Student: Which surface does this nanobody cover on its target, a HAMP domain-containing histidine kinase from a Chitinophagaceae bacterium?
The target sequence is: MKNMIAEQQTTSRLFQLVEQLVRSSQPSLTKSHSCVVNDIPEDLLVHTDQEMLSTVISGMLGIAITNAKDSCIRISATMNSNMVNLDLRDYNRFNSYSSASGLRHMQTLVSRIGGTLALVSRRQGEKTIALSFPCRQDAA
The starting nanobody is: QVQLQESGGGLVQAGGSLRLSCAASGSDISRGVVGWYRQAPGKQREFVAISHRDQEFPAGSVKGRFTISRDNAKNTVYLQMNSLEPEDTAVYYCNVFANGQEYWGQGTQVTVSA

Here is the predicted structure of the unmutated complex.
Amino acid sequence: MKNMIAEQQTTSRLFQLVEQLVRSSQPSLTKSHSCVVNDIPEDLLVHTDQEMLSTVISGMLGIAITNAKDSCIRISATMNSNMVNLDLRDYNRFNSYSSASGLRHMQTLVSRIGGTLALVSRRQGEKTIALSFPCRQDAA
Amino acid sequence: QVQLQESGGGLVQAGGSLRLSCAASGSDISRGVVGWYRQAPGKQREFVAISHRDQEFPAGSVKGRFTISRDNAKNTVYLQMNSLEPEDTAVYYCNVFANGQEYWGQGTQVTVSA
């Protein structure tokens, strides 16, 4: 039984959060003969609902791994102003994330952190699963 | 802008070895994600091995046979290819992702005969 009091957002290192999720995905990565390279800056801090962010990133990994075969998935992130941009890209370059229904299912979760999720073409014929979300920092 | 030049390809008998080199110019690649891809005729380009933060990420089909390494002083990435099989025949491409940009070499042919 949950009693809902306003949840506290926390500050965390995005690299470490993603690294834990990648470790949890090892069985699925093994089945698809694939790997993940976590290229997130180790000092990138995010202030957000960590449980919801973890759920979103887990879902993105699930979609990426399900569509991967004999490949390596690169995870990268940048911070611009108050927005974090996190990308999952298959190094195969010709990988196609074809499951629009998988992305649609994730949209509800992404909206809970104020973000957007899309398939984005970085180069002709290449697609990336791209997450953008606001990062509230009360730094003075 | 990074420019990549592969070398070291050629014809080799099954069971043999080759060492591919990828020399980078125009920017330091020591902090980048570097790797090797290959493309056989009529097939899609596929991942072979990636190196990031002194870790190797080999594809399952080459694990234990191929080793990626880099020499940062020479700004060069290597692929040591052992126990070669005819199925390894392909054009091998060097790939670097650094400073938010992706670069590809022109490729070097590797042919493995039975």
């Amino acid at each position: 039984m949950k009693n809902m009091i306003a949840e506290q957002q926390t500050t965390s290192r995005l690299f470490q959060l993603v690294e834990q999720l990648v470790r949890s995905s090892q069985p699925s990565l093994t089945k698809s003969h694939s790997c993940v390279v976590n290229d997130i800056p180790e000092d990138l801090l995010v202030h957000t609902d960590q449980e919801m962010l973890s759920t979103v990133i887990s879902g993105m990994l699930g979609i990426a791994i399900t569509n991967a075969k004999d490949s390596c998935i690169r995870i990268s992130a940048t911070m611009n102003s108050n927005m974090v941009n996190l990308d999952l890209r298959d190094y195969n370059r010709f990988n196609s994330y074809s499951s629009a229904s998988g992305l649609r299912h994730m949209q509800t979760l992404v909206s809970r952190i104020g973000g957007t999720l899309a398939l984005v073409s970085r180069r002709q014929g290449e697609k990336t699963i791209a997450l953008s979300f606001p990062c509230r920092q009360d730094a003075a | 802008q990074v420019q990549l030049q592969e070398s070291g390809g050629g014809l080799v008998q099954a069971g043999g070895s080759l060492r591919l080199s990828c020399a980078a110019s125009g920017s330091d690649i020591s902090r980048g994600v570097v790797g090797w891809y290959r493309q056989a005729p009529g097939k899609q380009r596929e991942f072979v091995a990636i190196s990031h933060r002194d870790q190797e990420f080999p594809a399952g089909s080459v694990k234990g046979r191929f080793t990626i390494s880099r020499d940062n002083a020479k700004n060069t990435v290597y692929l040591q290819m052992n126990s070669l099989e005819p199925e390894d025949t392909a054009v091998y491409y060097c790939n670097v992702f650094a400073n938010g940009q992706e670069y590809w070499g022109q490729g070097t042919q590797v042919t493995v005969s039975a």

Tutor: It covers strands and adjoining loops, where target C35, V37, C72 and Y91 lie among the charged D39, E42, R74 and R89. Numbering is sequential along each chain, without an antibody scheme. All structures and binding outcomes here are computed, not measured.

Student: What does N to G at position 99, in the binder's CDR3, do?

Tutor: It is predicted to be neutral. Neither residue holds a steady target contact, though binder H52 loses its hydrogen bond to target D39. The starting sequence remains the working design.

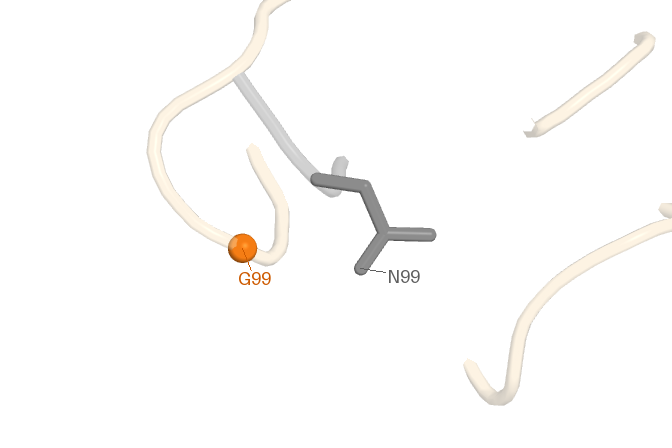
N to G at position 99, with no target residue near enough to draw; close-ups show old side chains gray, new ones orange and target residues blue. Each close-up shows one of several predicted models, with close polar atoms joined by dashes; only those that persist from model to model count as bonds in the text.

Student: What about R to W at position 53 in CDR2, with F to W at 97 and E to W at 102 in CDR3?

Tutor: The calculation disfavors this design, so it is dropped. No reliable pose emerges. Tryptophans cannot reproduce the salt bridges from binder R53 to target E42 and binder E102 to target R89, but no single substitution can be blamed.

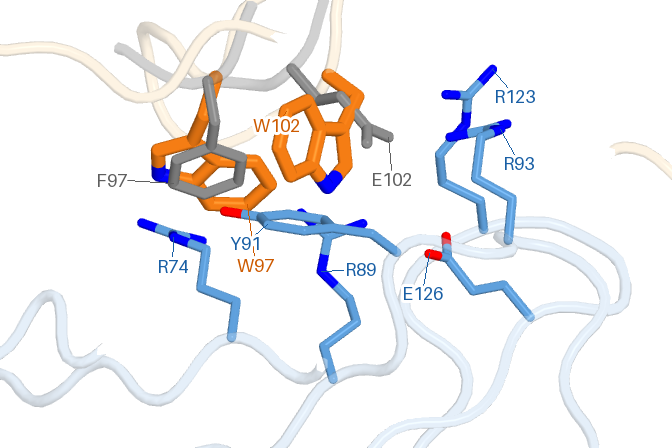
F to W at 97 and E to W at 102, overlaid on the earlier pose near target R74, R89 and Y91.

Student: And G to L at position 32, in CDR1?

Tutor: This is expected to be a stronger binder and becomes the working design. Neither residue touches the target steadily, but the pose shifts. Binder Q44 meets target G125, F97 reaches target D39, and the G60 backbone hydrogen-bonds to target D70, while the H52 bond to D39 and F57 contact with target V37 disappear. The effect seems indirect, perhaps through loop shape.

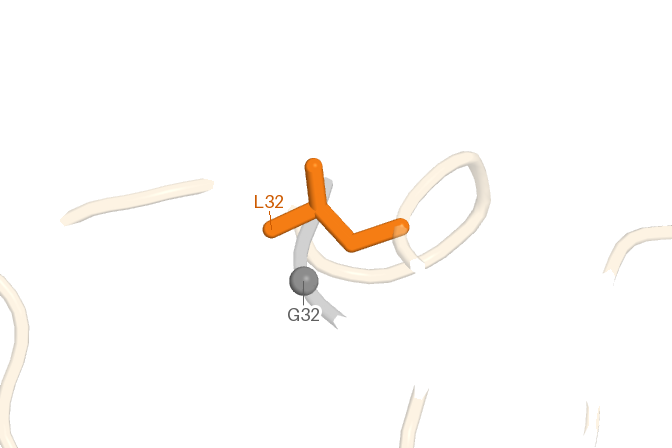
G to L at position 32, with no target residue within drawing range.

Student: How does G to R at position 100, in CDR3, fare?

Tutor: The prediction is neutral, so it is not kept. Glycine only grazes target T78; arginine rests against it, forms a salt bridge with target D87 and adds a backbone hydrogen bond to target R89. Nearness to R89's positive charge and lost bonds elsewhere, including binder Y37 to target R74, may offset this.

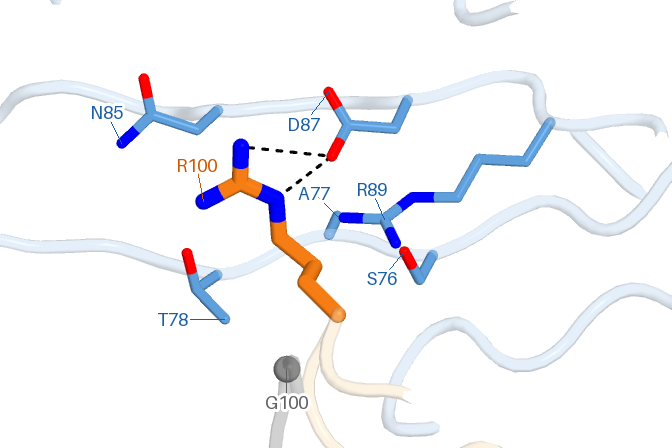
G to R at position 100, with target T78, D87 and R89.

Student: What about G to R at position 35, in CDR1?

Tutor: It is strongly disfavored by the calculation and discarded. The binder's glycine just brushes target R74, and with arginine the complex cannot be placed reliably. A long, positive side chain there plausibly crowds and repels R74.

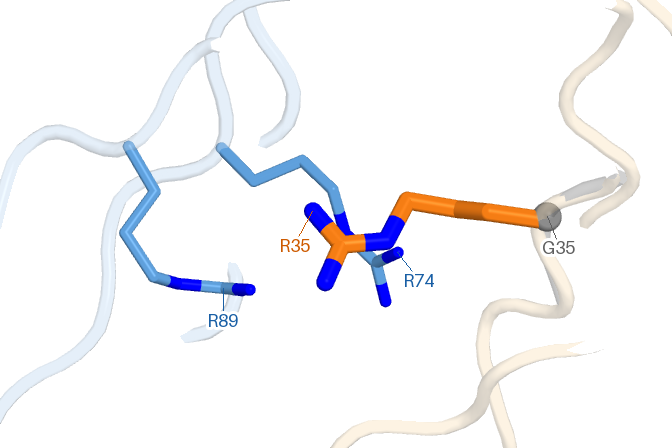
G to R at position 35, overlaid on the earlier pose beside target R74 and R89.

Student: And F to Y at position 57, in CDR2?

Tutor: Predicted binding is about the same, so F57 stays. Phenylalanine lies against target H33, S34 and C35, and tyrosine against C35 and V37. The added hydroxyl brings no evident benefit.

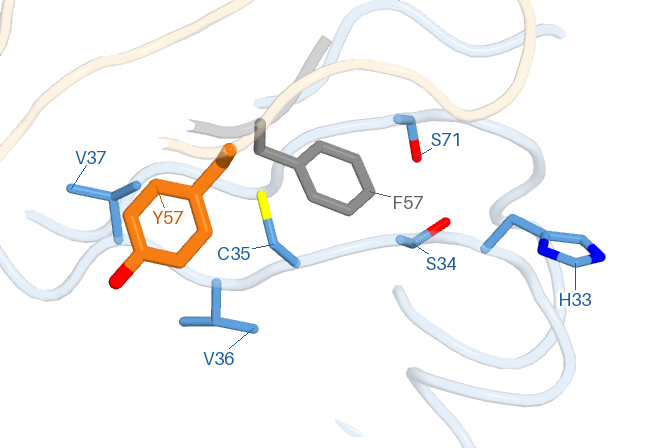
F to Y at position 57, with target H33, S34, C35 and V37.

Student: What happens with I to W at position 50, also in CDR2?

Tutor: A much weaker binder is expected, so I50 stays. Isoleucine nestles among target V37, C72 and R74, whereas tryptophan yields no dependable pose. Its large ring probably does not fit that space.

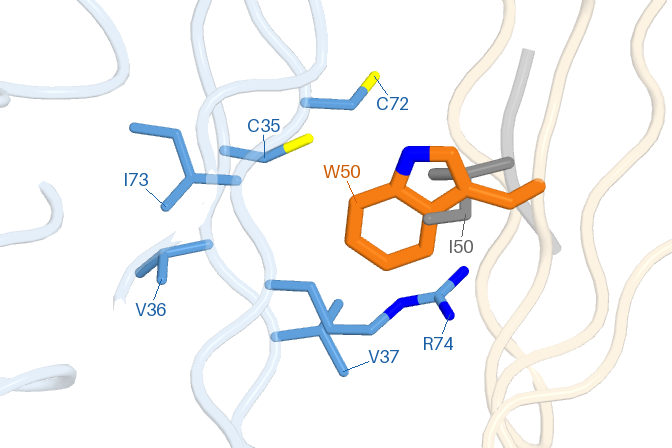
I to W at position 50, with target V37, C72 and R74.

Student: How about F to I at position 57?

Tutor: This substitution is predicted to be neutral and is not adopted. Isoleucine keeps the contact with target C35 but gives up H33 and S34, suggesting that an aromatic ring is dispensable here.

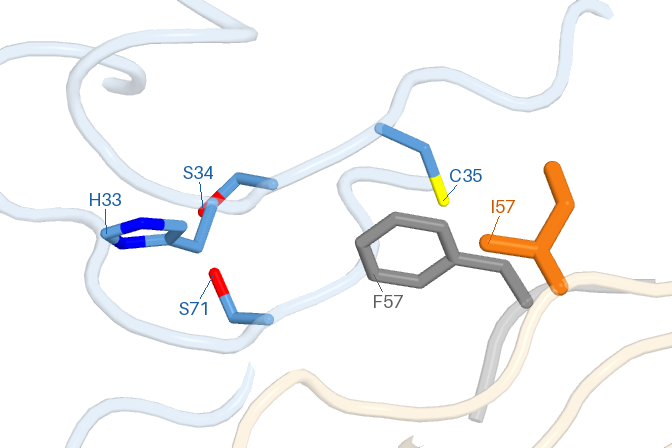
F to I at position 57, with target H33, S34 and C35.

Student: What of I to L at position 50, with N to A at 95 and F to N at 97 in CDR3?

Tutor: The calculation heavily disfavors the combination, and it is set aside. The pose becomes uncertain. Alanine cannot make binder N95's hydrogen bond to target R74, asparagine lacks the ring that touched target D39, S76 and R89, and leucine branches differently from isoleucine. Their effects cannot be separated.

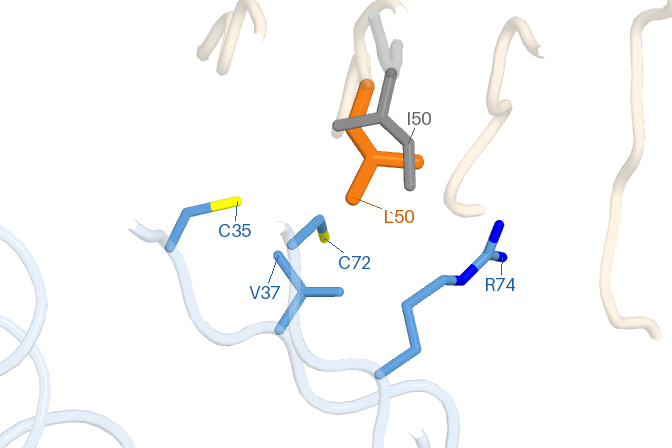
I to L at position 50, with target C35, V37, C72 and R74.

Student: And E to Q at position 102?

Tutor: That is predicted to be severely deleterious, so E102 stays. The binder's glutamate forms a salt bridge with target R89, and glutamine leaves no trustworthy pose. Since their sizes are similar, the negative charge is probably what matters.

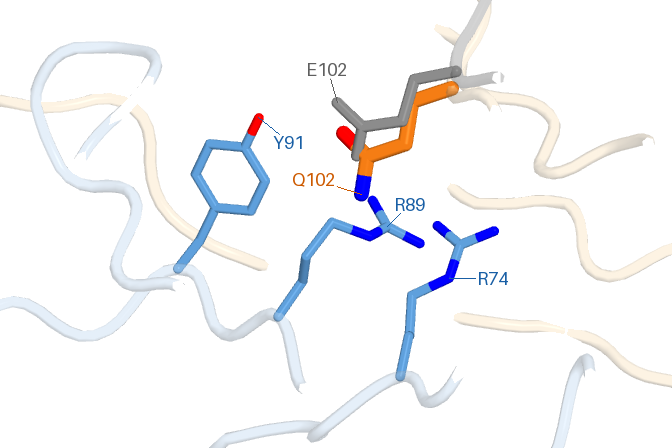
E to Q at position 102, overlaid on the earlier pose near target R74, R89 and Y91.

Student: What about D to T at position 54 in CDR2, with G to R at 100 and Q to D at 101 in CDR3?

Tutor: The calculation favors this set, and all three enter the working design. Binder R100 replaces glycine's glancing touch with packing and a hydrogen bond at target T78, plus a salt bridge to target D87. Positions 54 and 101 have no steady contacts before or after. Because R100 alone is predicted to be neutral, the credit belongs to the combination.

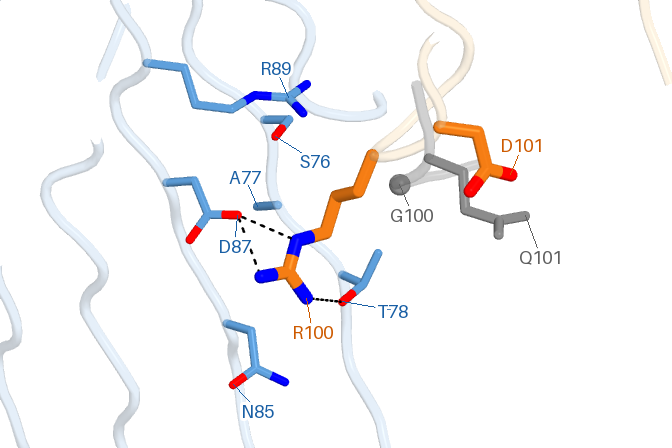
G to R at 100 and Q to D at 101, with target T78, D87 and R89.

Student: How does I to Q at position 50 fare?

Tutor: It is expected to be a far weaker binder and is dropped. Glutamine retains target C72 but loses isoleucine's contacts with V37 and R74. A polar amide seems poorly suited to this largely nonpolar spot.

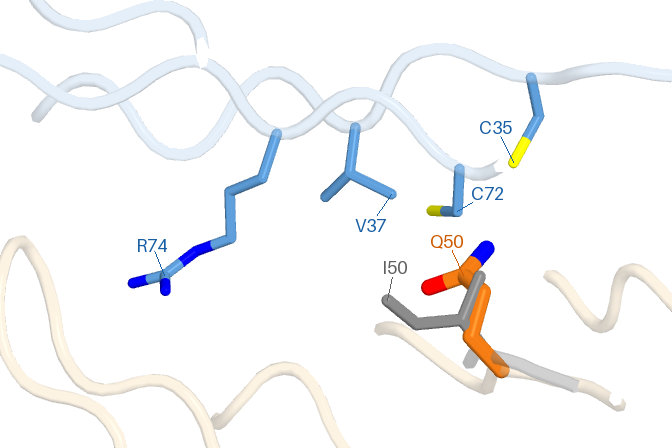
I to Q at position 50, with target V37, C72 and R74.

Student: And I to E at position 50, with R to L at 53 and F to T at 97?

Tutor: Together they are predicted to be highly deleterious, and none is kept. No convincing pose remains. The design puts a charge where isoleucine meets target V37 and C72, removes the salt bridge to target E42, and takes away the ring against target R74 and R89. Any of these could contribute.

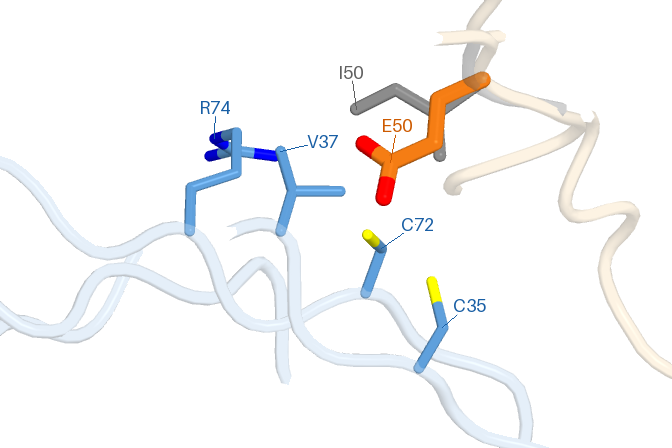
I to E at position 50, overlaid on the earlier pose with target V37, C72 and R74.

Student: What does F to D at position 97 do?

Tutor: It is predicted to be beneficial and joins the working design. Phenylalanine leans on target R74 and R89; aspartate forms a salt bridge with R74 and a hydrogen bond to target Y91. Binder R45 also gains bonds to target E126 and the Y91 backbone, though binder E46 loses its bridge to target R93. A carboxylate appears to suit this basic patch better than the ring.

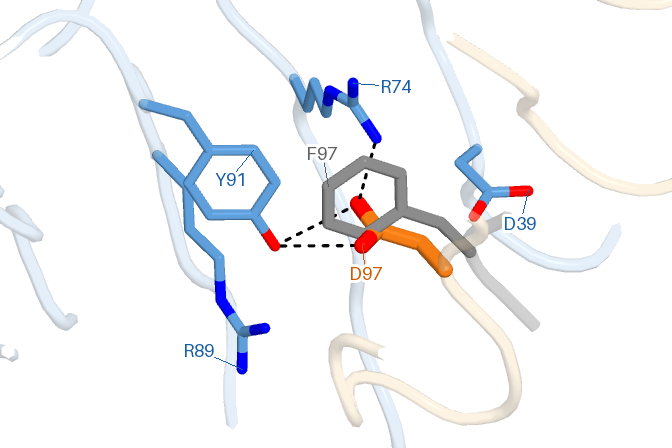
F to D at position 97, with target R74, R89 and Y91.

Student: And A to K at position 98, in CDR3?

Tutor: The expected effect is neutral, so A98 stays. Neither side chain engages the target steadily, and gains elsewhere, such as binder F47 touching target N92, make no clear difference.

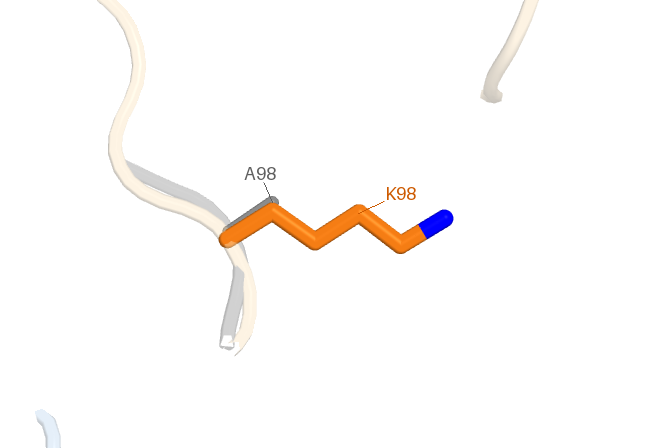
A to K at position 98, with no target residue close enough to show.

Student: Which design is best overall?

Tutor: The one carrying L32, T54, D97, R100 and D101. It has a confidently modelled interface and is expected to be a much stronger binder than the start.
Its sequence is: QVQLQESGGGLVQAGGSLRLSCAASGSDISRLVVGWYRQAPGKQREFVAISHRTQEFPAGSVKGRFTISRDNAKNTVYLQMNSLEPEDTAVYYCNVDANRDEYWGQGTQVTVSA

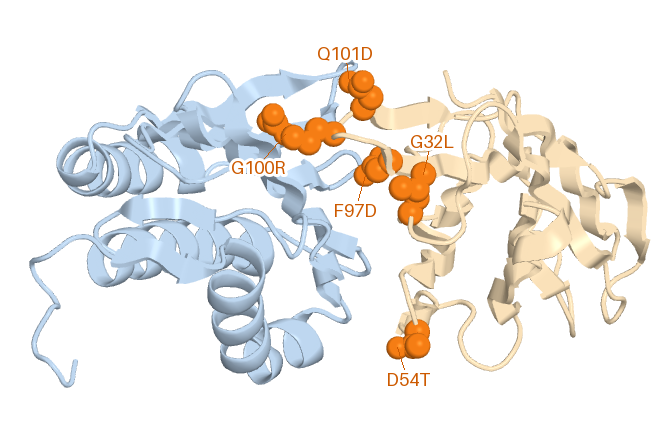
The final complex, with the target pale blue, the binder pale orange and side chains that differ from the start as orange spheres.

Student: What does this target want from a binder?

Tutor: The predictions favor nonpolar cover for target V37 and C72, supplied by binder V33, F47 and especially I50. Nearby, position 57 accepts F, Y or I against target C35.

They also favor acids facing the target's arginines: D97 for R74, and E102, which pairs with R89 earlier and with R122 and R123 in the final model. Binder Y37 and N95 hydrogen-bond to R74 and, with W104, lie against target Y91. Binder arginines 45, 53 and 100 meet target E126, E42 and D87, though R100 shows a gain only alongside T54 and D101. L32 seems to help indirectly.

The calculations argue against a bulky or polar replacement at 50, arginine at 35 beside target R74, and losing the negative charge at 102.